Student: Which surface of the target does this nanobody cover?

Tutor: The target is a bacterial DUF4440 domain-containing protein. The binder lies across a face made mostly of beta strands, with hydrophobic and aromatic side chains flanked by polar and charged ones.

Student: The target sequence is MRLRVLEHQEDTEQTVRISGDTAVVTAKLWEKGIENGEPFDYTVWFSDTYVRTPAGWRYVFGQSSLPLPKSAQ

The starting nanobody is QVQLVESGGGLVQAGGSLRLSCAASGRTSISYVFAWFRQAPGKEREFVAAVFPLGYPIYADSVKGRFTISRDNAKNTVFLQMNSLKPEDTAVYYCAAGPPRGGGLSEDNFRYWGQGTQVTVSS

In silico complex, binder last:
């Protein structure tokens, strides 16, 4: 049984940066819903890093920030 | 909002092939992972394959080498090429979409889902 239900999941300010054989995709992500009976409503930045290989881009790393304060949202 | 519509399911003999499509519309994002899940009668929905924003694919062990996932960003469409099909592949196949969120591919990481398309593999 899943204990996390998403009501909203939207990203904005998407960017792709490519340097040689490395690409970084970033975006600001808003998620709202209920987890284990408790509401959540937060915005984070996330980044995903890819490296170019002969078979194409390979996802190698991802990280999200802590929730942003309301003034930064 | 994002809407996902699957197509391409059907009845096929074991050893055969099918190509599923998932058309995405609405406010899609370049940061989304697209994934296929499937649910056989009486079983829990299980992960099949996902494709990350820049085209990197991941597969469940049970389909690796037989299935190929791809995306056509110009058409906002995701494909699942299923080869060497087995009766065990019989299921309703669902398309899902959302940002990778730390690389997690569990079904509760995806907000947007299609209605599903039936794949039946007969012996």

How should I read the results?

Tutor: Structures and outcomes alike come from prediction, with nothing measured in an assay. Numbering runs sequentially along each chain, without an antibody scheme.

Student: What does S106->T do in the binder's CDR3?

Tutor: S106 has no lasting contact with the target, and the prediction is essentially unchanged. Threonine finds no partner either, so its extra methyl probably has little to act on. The start remains the working design.

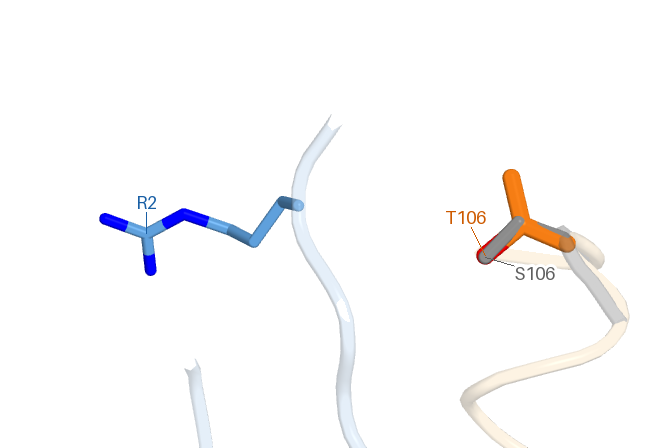
S106->T near target R2, with the old side chain gray, the new one orange and target residues blue. Here and below, any dashes link polar atoms that lie close in one sampled model; the text follows the consensus of the predictions, so the two can differ.

Student: And Y56->I, in CDR2?

Tutor: Y56 rests against target R58 and Y59. The variant comes out behind in the prediction and is dropped. Its pose is too uncertain to interpret, though a branched side chain may substitute poorly for a flat ring there.

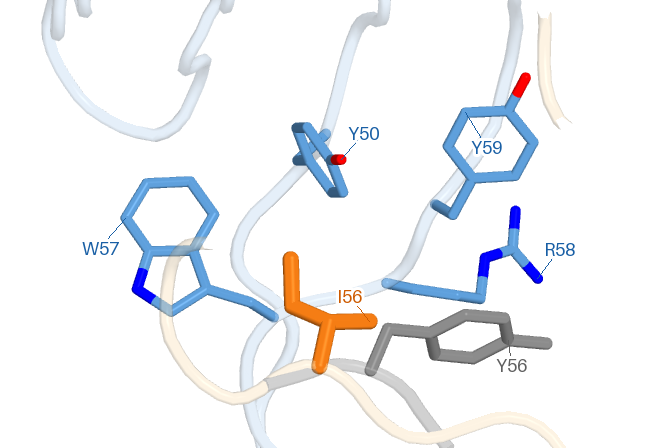
Y56->I with target Y50, W57, R58 and Y59.

Student: What about G102->F, in CDR3?

Tutor: G102 only grazes target Y59. This edit is expected to help, and it enters the working design. The new ring lies against target S64, plausibly covering surface that glycine cannot reach. Binder Y112 also gains a hydrogen bond to target E10.

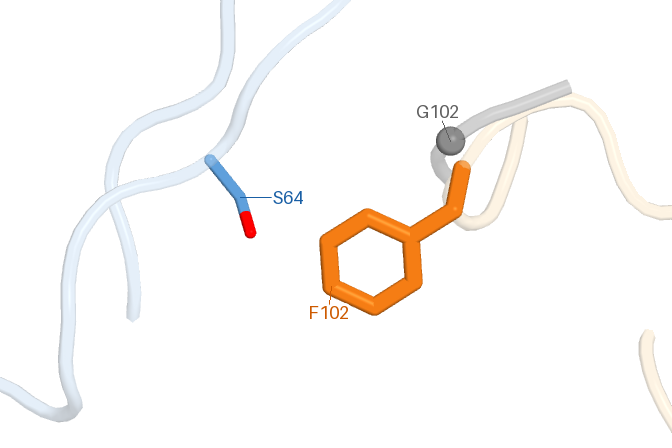
G102->F beside target S64.

Student: How does S31->P fare in CDR1?

Tutor: S31 hydrogen-bonds to target D11 and touches F46. Proline comes out far behind in the prediction, so serine stays. No reliable pose emerges, but proline lacks both a hydroxyl and a backbone NH, and it could also distort the loop.

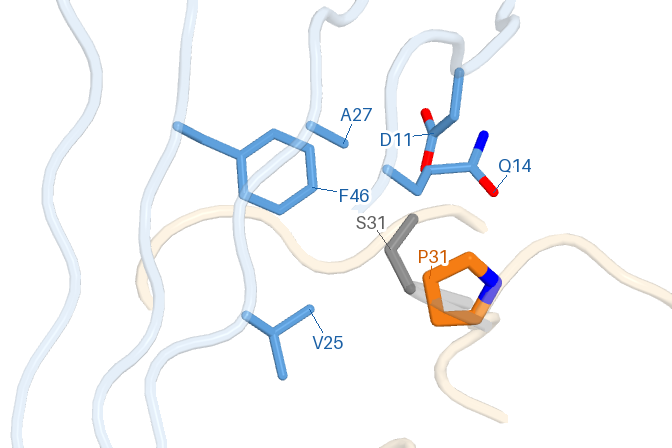
S31->P with target D11, Q14, V25, A27 and F46.

Student: Suppose CDR2 takes L54->F?

Tutor: L54 sits against target V25, Y50 and W57. The prediction puts this variant ahead, and F54 is carried forward. The ring keeps those neighbors and reaches V16 and A23, suggesting a fuller fit to this hydrophobic patch. Binder P53 now meets target Y50, while F102 leaves target S64.

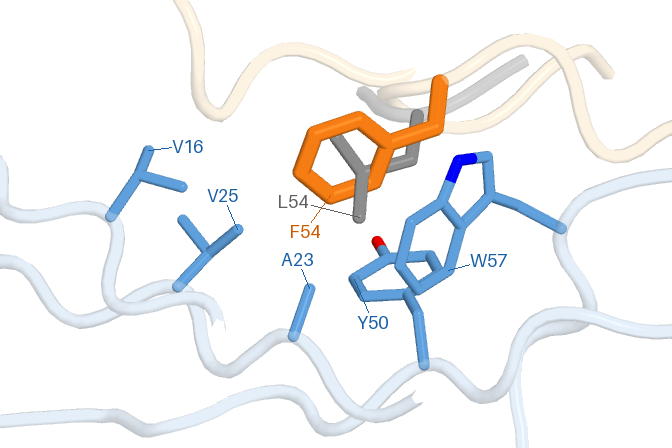
L54->F among target V16, A23, V25, Y50 and W57.

Student: What happens with Y112->R, in CDR3?

Tutor: Y112 has that hydrogen bond to target E10. The variant comes out level in the prediction and is not kept. Arginine forms a salt bridge with E10, perhaps just trading one polar interaction for another of similar worth.

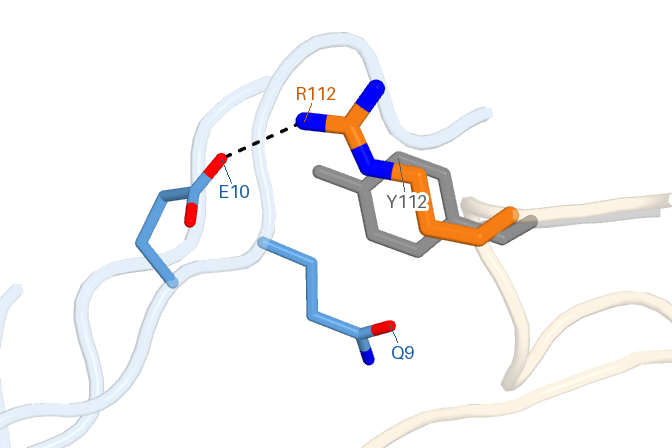
Y112->R with target Q9 and E10.

Student: And Y112->A?

Tutor: Again the edit replaces tyrosine's bond to target E10, and again little change is predicted. Alanine makes no stable contact, so pairing with E10 seems dispensable. The working design keeps Y112.

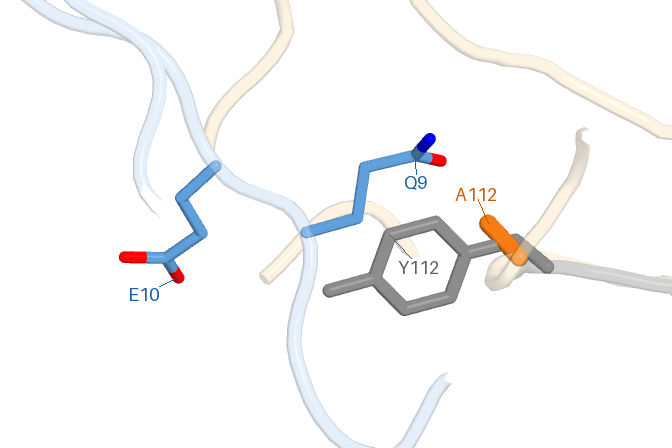
Y112->A near target Q9 and E10.

Student: What does F52->W do in CDR2?

Tutor: F52 contacts target Y50 and Y59. The edit is expected to hurt badly and is discarded. Tryptophan touches only Y59, and binder F54 loses target V16. The larger ring may fit poorly and shift its neighbors.

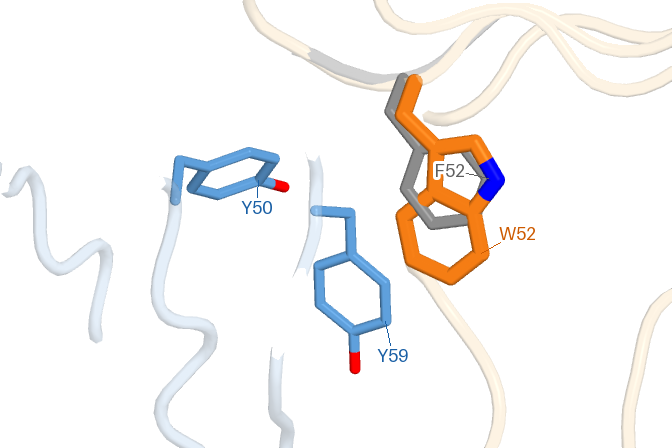
F52->W with target Y50 and Y59.

Student: How about P99->I, in CDR3?

Tutor: P99 lies against target Q9, D11, L29 and F46. Isoleucine comes out ahead in the prediction and joins the working design. It still meets D11, L29 and F46, and its backbone hydrogen-bonds to Q9. Unlike proline, it has a backbone NH, which may explain the gain. Binder R101 also gains a bond to target S64, while binder S31 and F52 lose contact with F46 and Y50, respectively.

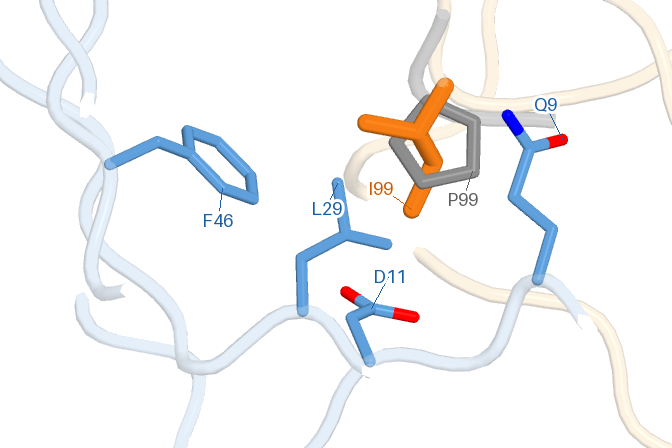
P99->I among target Q9, D11, L29 and F46.

Student: What if CDR2 takes F54->M?

Tutor: F54 now touches target A23, V25, Y50 and W57. The prediction hardly moves, so F54 stays. Methionine reaches the same residues, which suggests that hydrophobic reach matters here more than aromaticity.

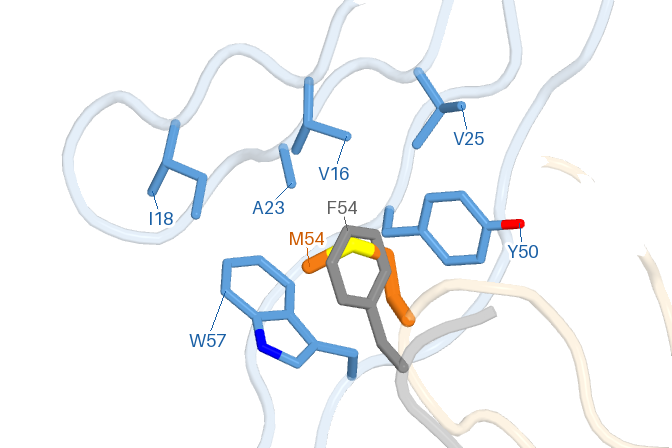
F54->M with target V16, I18, A23, V25, Y50 and W57.

Student: And D108->E, in CDR3?

Tutor: D108 leans on target R4. No real difference is predicted, and aspartate is retained. Glutamate keeps both the charge and the contact, so the extra length appears unimportant.

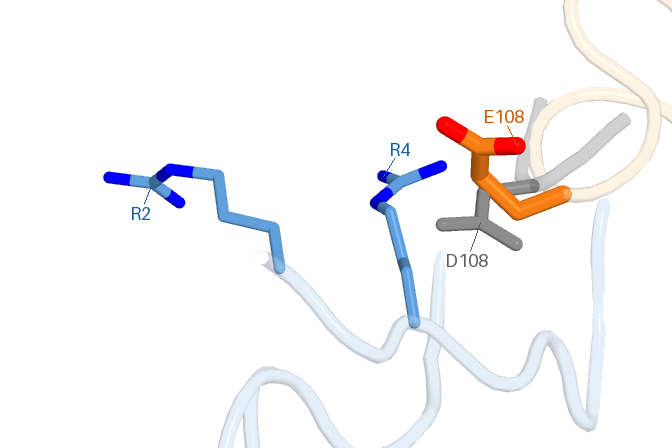
D108->E near target R2 and R4.

Student: What does S31->K do?

Tutor: Binder S31 still hydrogen-bonds to target D11. This variant falls far behind in the prediction and is set aside. Despite its opposite charge, lysine only brushes D11, along with Q14, and binder S29 and R101 lose their bonds to target Q14 and D48, respectively. Taken with proline, this suggests the site suits a small hydrogen-bond donor.

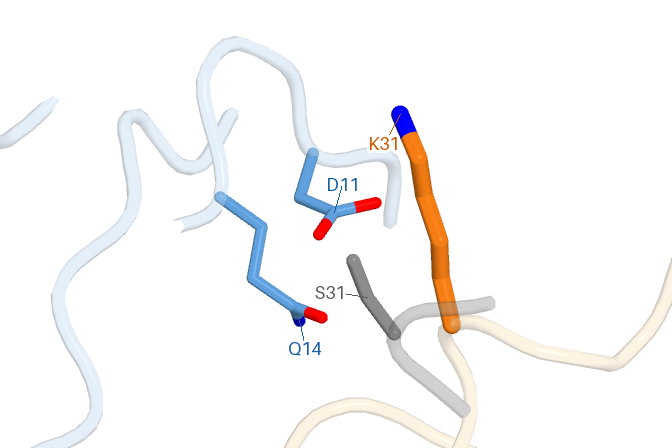
S31->K with target D11 and Q14, the old binder overlaid on the new pose.

Student: How does F52->V fare?

Tutor: In the working design, F52 rests on target Y59. Valine is expected to hurt, so it is not adopted. It touches Y50 but loses Y59. With tryptophan also behind, phenylalanine's intermediate size seems to fit best of the three.

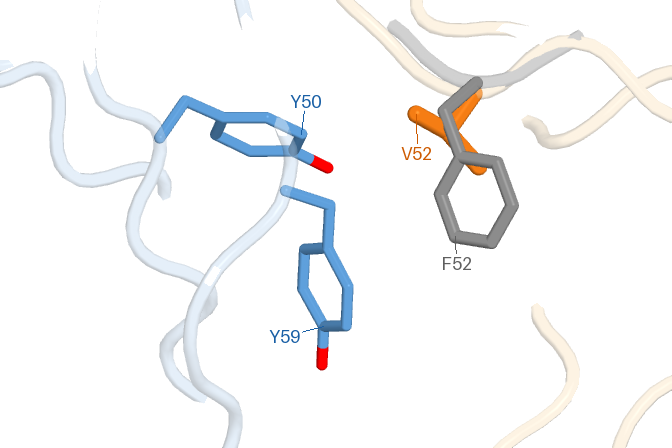
F52->V with target Y50 and Y59.

Student: What about R111->A, in CDR3?

Tutor: R111 runs along target L6, E7, H8 and Q9, hydrogen-bonding to E7's backbone and, through its own backbone, to Q9. Alanine comes out behind in the prediction, and arginine stays. The Q9 bond survives but all contact with E7 goes, so the long side chain's grip on that strand probably matters.

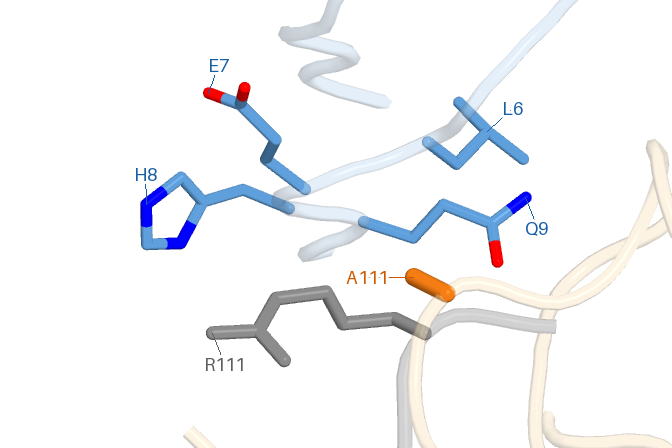
R111->A along target L6, E7, H8 and Q9.

Student: And P100->R, in the same loop?

Tutor: By now P100 makes only glancing contact with target Q9. The edit is expected to hurt greatly and is left out. Arginine hydrogen-bonds to target Y59, but binder R101 loses target F46 and D48, and binder N109 loses its backbone bond to Q9. Proline may be holding the loop in shape for its neighbors.

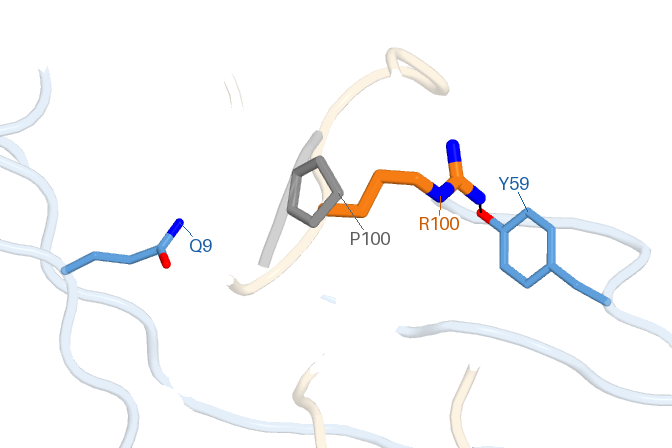
P100->R with target Q9 and Y59.

Student: What happens with R111->W?

Tutor: This replaces the arginine lying along target L6 to Q9 and bonding to E7 and Q9. The prediction puts it far behind, so R111 remains. Tryptophan touches the same stretch but makes neither hydrogen bond, and binder N109 loses its bonds to target R4 and Q9. Bulk apparently cannot replace those bonds, and may disturb the loop more than alanine does.

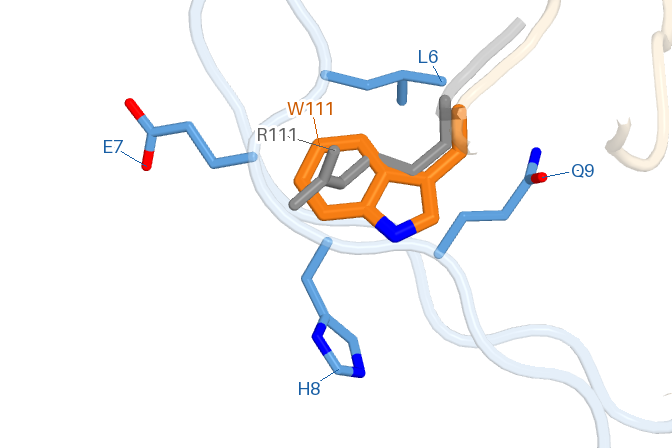
R111->W along target L6, E7, H8 and Q9.

Student: How about R101->M, in CDR3?

Tutor: R101 lies on target L29 and F46, forms a salt bridge with D48, and hydrogen-bonds to S64 and the backbone of Q63. Methionine comes out behind in the prediction and is not kept. It settles against L29, Y42 and V44, which probably cannot make up for the lost polar interactions.

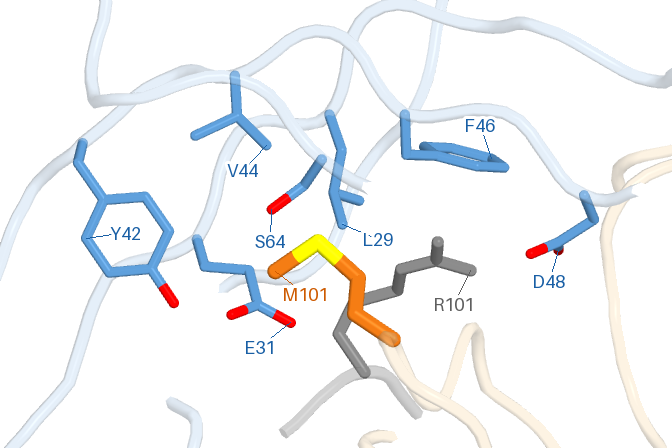
R101->M with target L29, E31, Y42, V44, F46, D48 and S64.

Student: Which design is best overall?

Tutor: The one carrying G102->F, L54->F and P99->I. It comes out far ahead of the start in the prediction, with a confidently modelled interface.

Its sequence is QVQLVESGGGLVQAGGSLRLSCAASGRTSISYVFAWFRQAPGKEREFVAAVFPFGYPIYADSVKGRFTISRDNAKNTVFLQMNSLKPEDTAVYYCAAGIPRFGGLSEDNFRYWGQGTQVTVSS

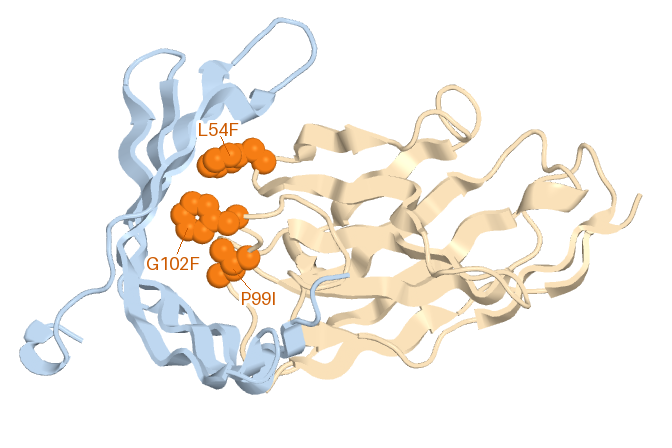
The final complex, with the target pale blue, the binder pale orange and side chains that differ from the start as orange spheres.

Student: So what does this target want from a binder?

Tutor: The predictions favor hydrophobic coverage anchored by well-placed polar bonds. In CDR2, that means phenylalanine or methionine at 54 against target A23, V25, Y50 and W57, phenylalanine at 52 on Y59, and tyrosine at 56 on R58 and Y59. In CDR1, they favor a small serine at 31 bonding to target D11.

In CDR3, they favor isoleucine at 99, covering target L29 and F46 with its backbone bonded to Q9, then proline at 100 and phenylalanine at 102 beside target S64. Arginine suits 101, pairing with target D48, and 111, bonding to the backbone of target E7. Binder positions 106, 108 and 112 tolerate the edits tried.

The predictions argue against proline or lysine at 31, tryptophan or valine at 52, isoleucine at 56, arginine at 100, and nonpolar replacements for the arginines at 101 and 111. A new contact seems worth little if it displaces the bonds around it.